Side-chain changes in a minibinder against a bacterial GntR-type protein

The binder covers an exposed strand edge and the neighbouring sheet face and helices of its target, a bacterial HTH gntR-type domain-containing protein. This surface mixes free backbone groups, nonpolar patches and charged side chains.

Target sequence: MSEKMPLYYQIYQGIHERIKSGEFKEGDKIPSERNLCEQFGVSRITVREALERLEKDRIIKREHGKGSFVLGSQYNQFLNELYSFKDEIEKNGDKASTKMLSIKLIPSTPFLQEKMQLTPYQYVYELKRIRLSNDVPLIYEISYLPMRYCEGLEQFDFNKVSLYETLNQHYGIQITNAYENLTASKLSREDAKLLNGVVDDSCMFIERFSYMDDAVIEFTQSVASGHKYKYTVKLM

Starting minibinder, 69 residues: MRKESVAALKMRLIRRILRLADFYNERGIDFSMEISLEYRAGVDVSEELYRLIEMVEEMYEEAREEARR

The two are predicted to dock like this:
Amino acid sequence: MSEKMPLYYQIYQGIHERIKSGEFKEGDKIPSERNLCEQFGVSRITVREALERLEKDRIIKREHGKGSFVLGSQYNQFLNELYSFKDEIEKNGDKASTKMLSIKLIPSTPFLQEKMQLTPYQYVYELKRIRLSNDVPLIYEISYLPMRYCEGLEQFDFNKVSLYETLNQHYGIQITNAYENLTASKLSREDAKLLNGVVDDSCMFIERFSYMDDAVIEFTQSVASGHKYKYTVKLM
Amino acid sequence: MRKESVAALKMRLIRRILRLADFYNERGIDFSMEISLEYRAGVDVSEELYRLIEMVEEMYEEAREEARR
Repeated sequence: MSEKMPLYYQIYQGIHERIKSGEFKEGDKIPSERNLCEQFGVSRITVREALERLEKDRIIKREHGKGSFVLGSQYNQFLNELYSFKDEIEKNGDKASTKMLSIKLIPSTPFLQEKMQLTPYQYVYELKRIRLSNDVPLIYEISYLPMRYCEGLEQFDFNKVSLYETLNQHYGIQITNAYENLTASKLSREDAKLLNGVVDDSCMFIERFSYMDDAVIEFTQSVASGHKYKYTVKLM
Repeated sequence: MRKESVAALKMRLIRRILRLADFYNERGIDFSMEISLEYRAGVDVSEELYRLIEMVEEMYEEAREEARR
């Protein structure tokens, strides 16, 4: 069956491209609904649907009685800075890679229900990955994502594609905030096997919660080996 | 002068905490530390990360000085 782009999505893309090009800058007011109707030759209902989607994606903010305003591009930088394992490894001249161990759809457990605000009838993707620098394992991650936000996630090859880019590009998810708890710990027997490490060596246990607005999109538990995880500051 | 990214600062904080943890573990002293970080779009947390890194560096230097006595 042939797919054509809906009218509201054409308007969405038109406005989004004007923001990306810099025609609309952070804080700028988007043309009124009436002006947009005239510009695109469409109904007010269609324009509202586009603006509602832009607001849902946190590209604009709507202010009652004042109009719609462009949100800043620091949103995209926030994602890149928070989640760019590959970029950080490659800045040091190392080769970054990821090994996907598994992806499974599981029923929520009491633990996950508490952590992720789930009900007992909800399902969760469990994604296990190892992150490597120069083929040396550095980080073991278990990521939990509620199925209702990202149905079909198992179809992607996370050896090759980024989780957050996949969430954004294929599911329209944009993380708005995150929390991380970092705990100095000791490497367990199981984690030592996965990371080619020594039991009881120091490691960092990290729990991350990633949100789109008030919804928990991802809960990830990670173990990072400290003496294999190298950081270099380069002054230009 | 070039500023570090948030990801780079987080990595540096982790390395400094683990250096401190290794120092105590080698001496048979239990060490624990928990740090909570909050990230919001549009909020720059670099100063908080620099402050945490400095704090952990000071803890490491103090631990080393105590071991010399």

All structures are predicted, and the binding outcomes are computed from their interfaces rather than measured.

In the starting design, binder M33, I35, L37 and Y39 form backbone hydrogen bonds with target A184, L182, E180 and A178, respectively. The binder's first helix lays I14, I17 and L18 against target M204, and its K10 forms a salt bridge with target E180. Each variant changes the binder and is compared with the reference, the best design up to that point.

V6A gives a better predicted binder. Near the start of the first helix, valine only grazes target E81, whereas alanine rests against it. Binder I14 also gains contact with target Y229, although two hydrogen bonds elsewhere disappear. The smaller, helix-favoring residue may let the helix settle more closely. This variant becomes the reference.

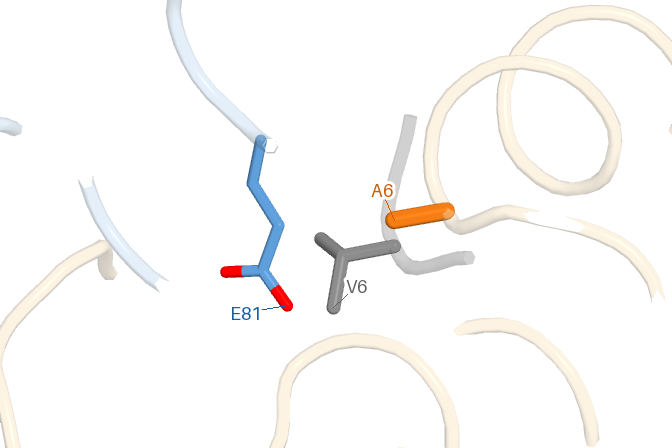
V6A beside target E81, with the old side chain in gray, the new one in orange and the target in blue. The close-ups each come from a single predicted structure, whose polar contacts are dashed; the text counts only contacts that most of the models share.

R40E leaves predicted binding about the same. This strand position trades contact with target N177 for a salt bridge with target R58. Contacts lost elsewhere may offset the new charge pair, and the change is not kept.

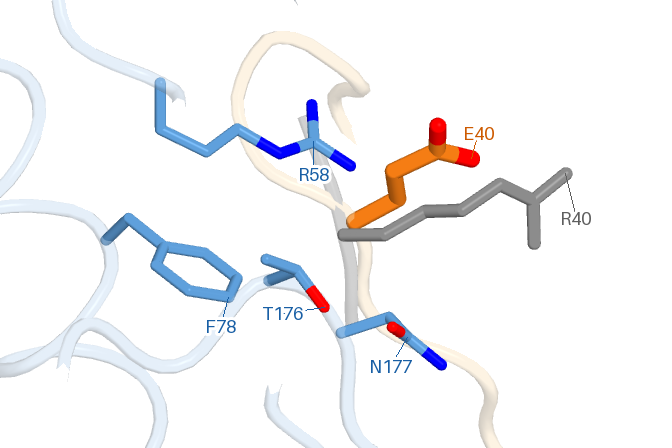
R40E with target R58, F78, T176 and N177.

L37W causes a large predicted loss. Tryptophan keeps the strand's backbone bond to target E180 and its contact with L182, but it also presses against E180, and the binder shifts. The bulky ring probably does not fit the space that leucine occupies.

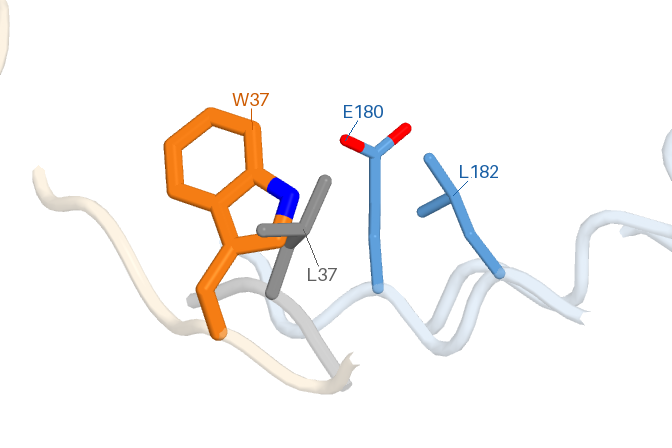
L37W with target E180 and L182.

Together, L18F, S36N and E38N make a poorer predicted binder. Phenylalanine extends the helix's contacts to target S225 and Y229. On the strand, binder N36 adds a hydrogen bond to target Y179, while N38 largely gives up the glutamate's contact with that ring. The added contacts do not yield a net benefit, and no single change can be blamed.

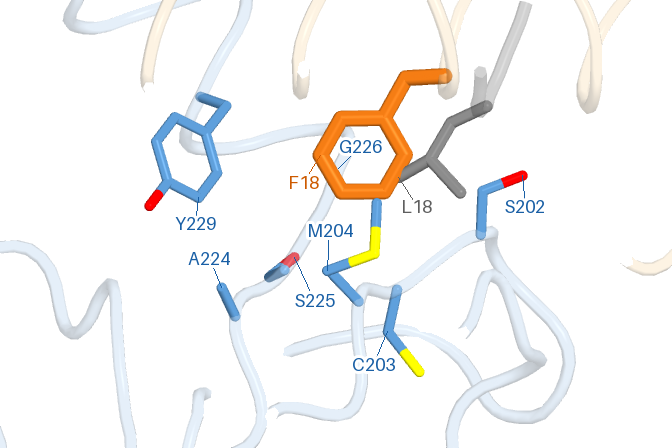
L18F among target S202, C203, M204, S225, G226 and Y229.

The variant with K10I, I35V and S36A shows a predicted loss. The backbone pairing at binder position 35 survives, but the lysine's salt bridge to target E180 and the serine's hydrogen bond to target N181 are gone. Losing these polar partners plausibly outweighs any relief from removing a positive charge near target R208.

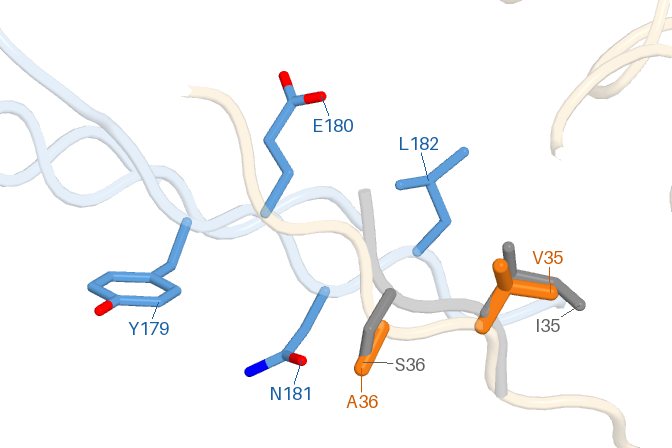
I35V and S36A along target Y179, E180, N181 and L182.

Combining I17L, G42Q and V45R gives a poorer predicted binder. Binder position 17 still meets target M204. In the loop after the strand, glutamine gains contact with target Q74, but arginine loses the valine's contact with target E81 and finds no stable partner. The hydrogen bond from binder S5 to target E88 also disappears, which may contribute.

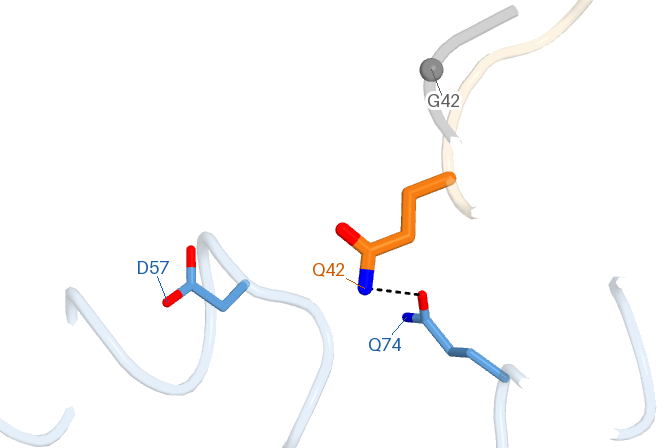
G42Q with target D57 and Q74.

A7L with E38P brings a predicted loss. Leucine lies against target E88 as alanine does, whereas proline scarcely reaches target Y179, and the binder moves. Proline lacks an amide hydrogen and restricts the backbone, so a distorted strand is a plausible cause.

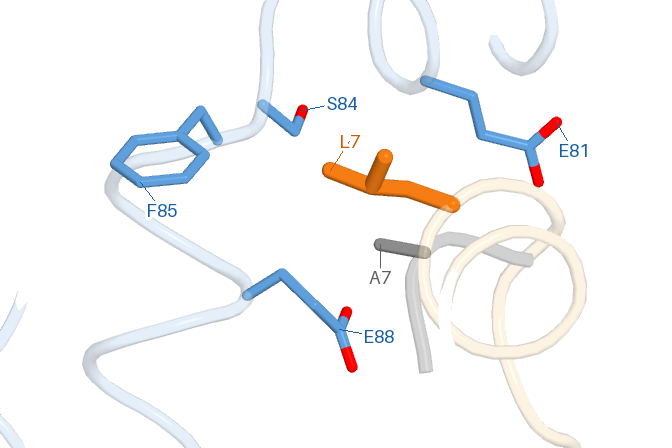
A7L with target E81, S84, F85 and E88.

L18T and Y39I produce a poorer predicted binder. Threonine loses the leucine's contacts with target C203 and M204. Isoleucine keeps the backbone bond to target A178 but gives up the tyrosine's contacts with target F78 and E81 and its hydrogen bond to E180. The binder shifts, perhaps because both its helix and its strand are less well anchored.

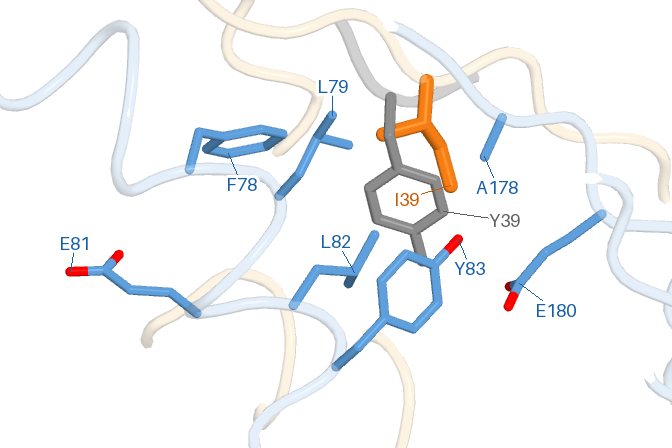
Y39I among target F78, E81, L82, A178 and E180.

Pairing A21L with E38R results in a predicted loss. On the helix, leucine reaches target A184, S185 and S202, where alanine only brushes S202. Binder F31 loses its own contact with target A184, however, and the arginine sits only loosely by target Y179. The leucine may simply displace an existing contact while the strand gives up another.

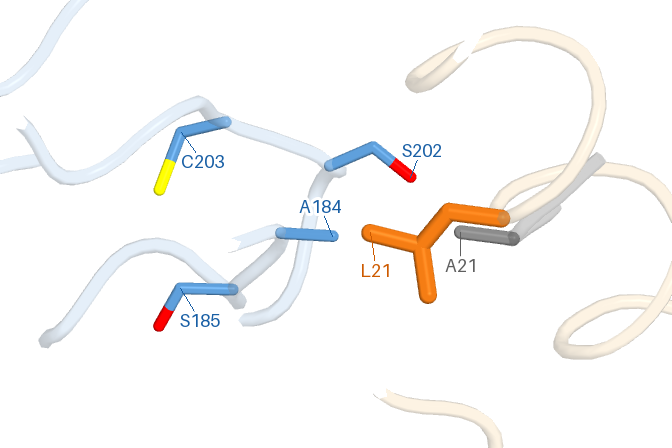
A21L with target A184, S185, S202 and C203.

With S5R and A21T, predicted binding is essentially unchanged. Just before the helix, arginine replaces a hydrogen bond to target E88 with a salt bridge but also approaches target K91, so attraction and repulsion may cancel. Threonine, like alanine, makes little contact. The binder shifts, and neither change is kept.

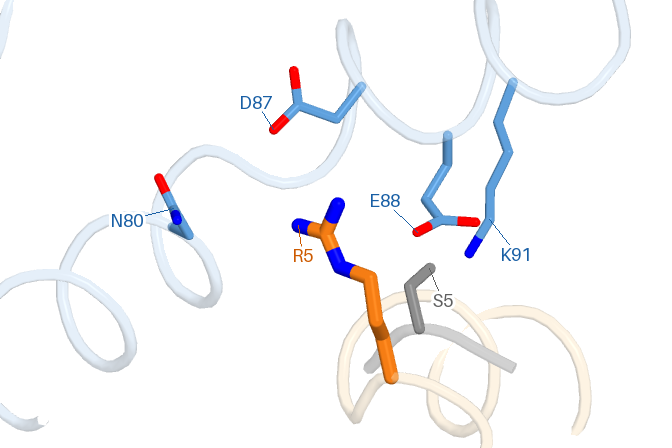
S5R with target N80, D87, E88 and K91.

R15A and N25K yield a predicted gain. Both helix positions previously make only glancing contact. Alanine now sits against target K230 and V233, while lysine forms a salt bridge with target D201 and a hydrogen bond to the backbone of D200. Removing a positive charge near a target lysine and adding one near an aspartate could each help. Both changes enter the reference.

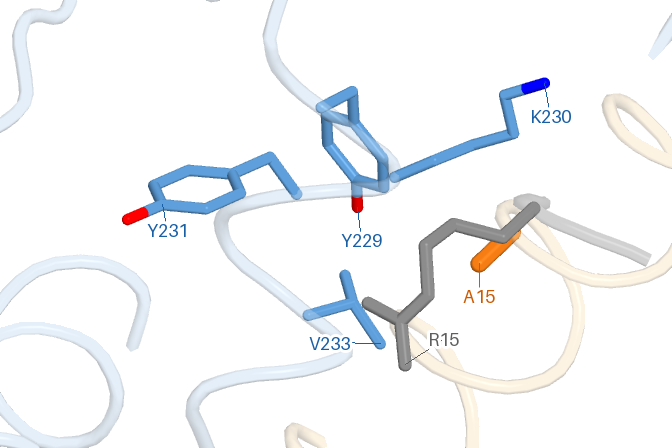
R15A with target Y229, K230, Y231 and V233.

R12K with I17V makes no appreciable difference to predicted binding. Binder position 12 remains at the fringe of target V233, and valine preserves the contact with target M204. These conservative helix changes appear to be tolerated, and the reference stands.

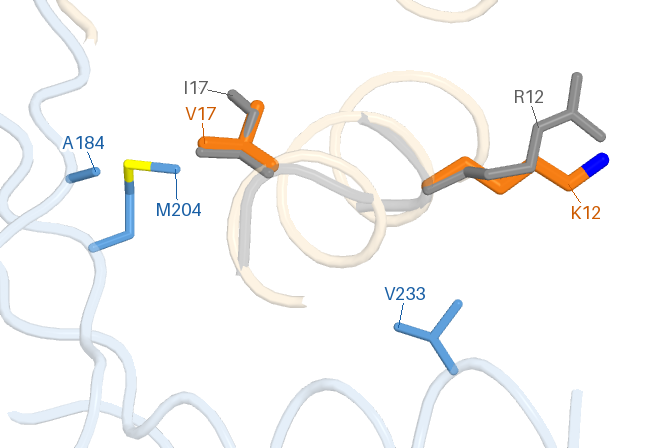
I17V and R12K with target A184, M204 and V233.

The M33L and E38P variant is a poorer predicted binder. Leucine retains the backbone bond to target A184, while proline again loses most of the contact with target Y179. The recurrence of E38P in a loss strengthens the suspicion that proline suits this strand badly, although neither variant isolates it.

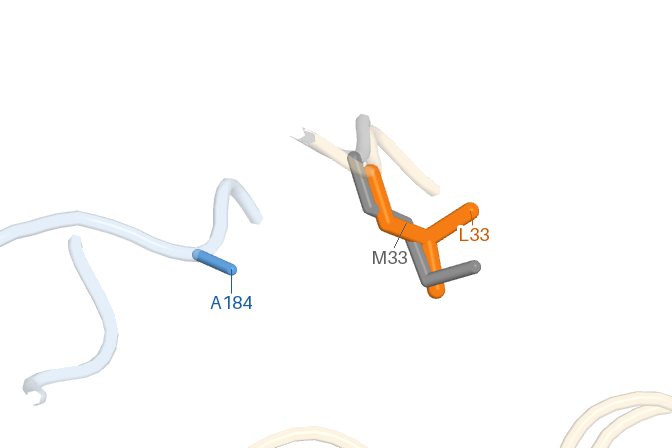
M33L beside target A184.

M11R, L18I and I35L lead to a predicted loss. Arginine touches target Y229 in place of the methionine's contacts with E88, V233 and M236. Isoleucine keeps target C203 and G226 but no longer reaches S202, Y229 or K230. Backbone pairing at binder position 35 persists, so a poorer fit of the helix is the likelier explanation.

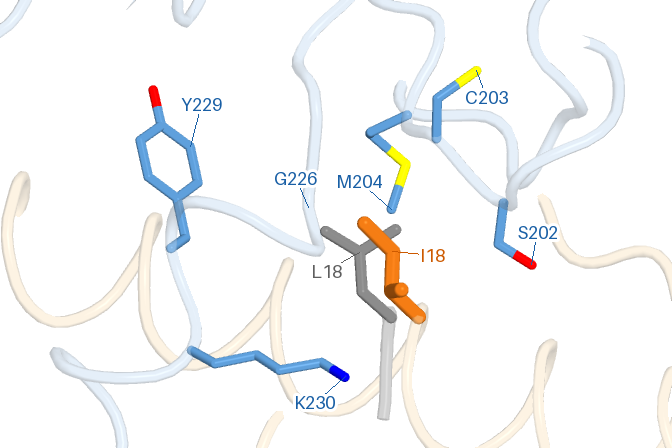
L18I among target S202, C203, M204, G226, Y229 and K230.

A7L, R40E and V45H give a better predicted binder. Position 7 moves its contact from target S84 to E88, and position 40 stays peripheral. In the loop, histidine meets target F78, where valine has no consistent partner. Binder A6 also gains contact with target F78 and a backbone hydrogen bond to target E81. The histidine is a plausible contributor, since R40E alone is neutral in an earlier reference, but its effect cannot be separated from the others. All three changes are carried forward.

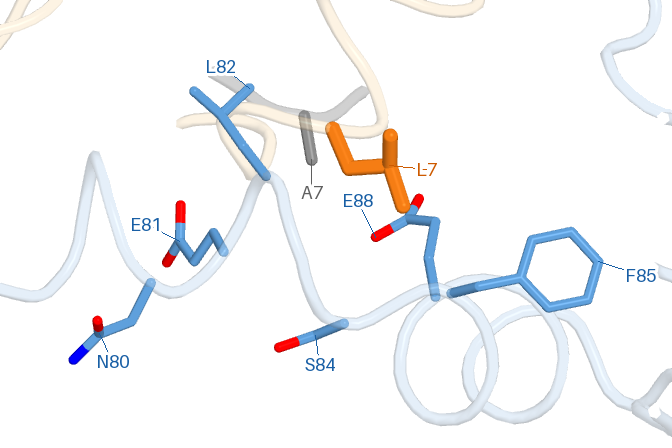
A7L among target E81, L82, S84, F85 and E88.

I14F, I35K and Y39W make a much poorer predicted binder. Phenylalanine adds contact with target I206, and lysine keeps the backbone bond to target L182. Tryptophan still hydrogen bonds to target E180 but loses L79 and L82, and contacts at the start of the binder's helix rearrange. The larger rings may crowd the interface, and the lysine may disturb the binder's own packing.

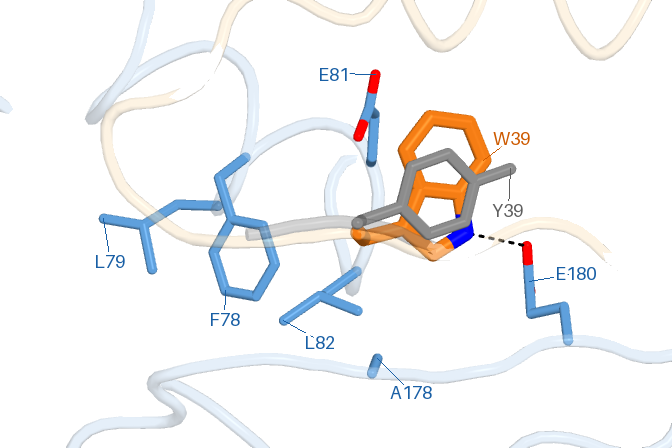
Y39W among target F78, L79, L82, A178 and E180.

The combination of L7V, Y39N and D44E brings a large predicted loss. Valine broadens the helix's contacts to target E81 through S84, while position 44 loses a marginal contact with target F78. Asparagine keeps the backbone pairing and touches target L82, but loses the tyrosine's packing with target F78, L79, A178 and E180, along with its bond to E180. Removal of the ring is the most likely cause.

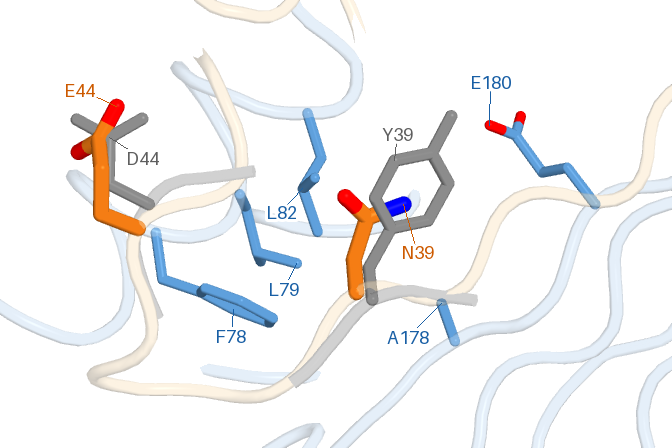
Y39N and D44E with target F78, L79, L82, A178 and E180.

A8I with D44G is a poorer predicted binder. Isoleucine makes fuller contact with target E88 than alanine does, while glycine loses the aspartate's light contact with target F78. Backbone hydrogen bonds from binder A6 to target E81 and from binder G42 to target Y75 disappear. Added bulk on the helix or a more flexible loop could be responsible.

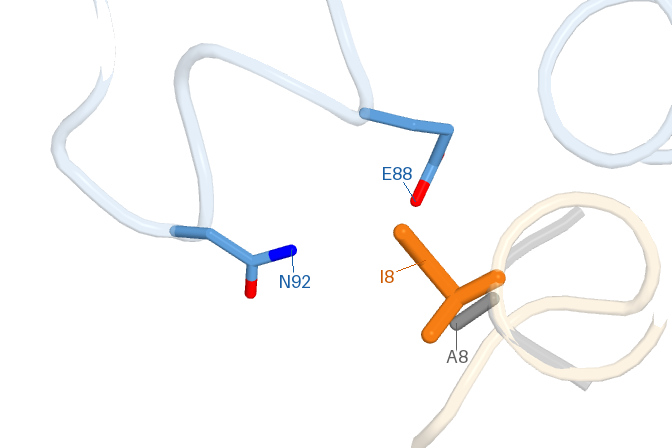
A8I with target E88 and N92.

The best design overall carries V6A, A7L, R15A, N25K, R40E and V45H, and is a far better predicted binder than the starting design.

Final sequence: MRKESALALKMRLIARILRLADFYKERGIDFSMEISLEYEAGVDHSEELYRLIEMVEEMYEEAREEARR

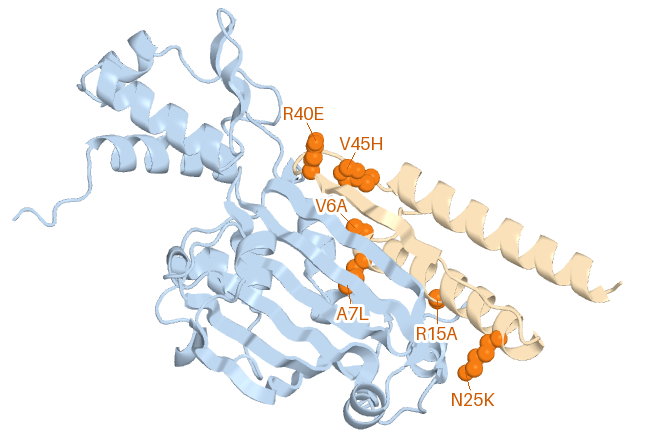
The final complex, with the target in pale blue, the binder in pale orange and the side chains that differ from the start as orange spheres.

For this target, the predictions favor a binder strand paired through positions 33, 35, 37 and 39 with the target's edge from A178 to A184. Leucine suits binder position 37, where tryptophan alone causes a large predicted loss. Tyrosine suits position 39, with its ring against target F78, L79 and L82 and a hydrogen bond to E180. Every variant that replaces binder L18, I35, E38 or Y39 fares worse, although always alongside other changes.

On the binder's helix, the predictions favor medium-sized nonpolar side chains at 11, 14, 17 and 18, covering target L182, M204, Y229 and V233. Around them, binder K10, D22 and K25 pair with target E180, K230 and D201, respectively. Alanine at binder position 6 is the only gain traced to a single change, while A15 with K25, and L7 with E40 and H45, are supported as groups. The predictions argue against proline in the strand, larger rings at well-fitted positions, and changes that shrink the nonpolar anchors or remove the polar partners of target E180.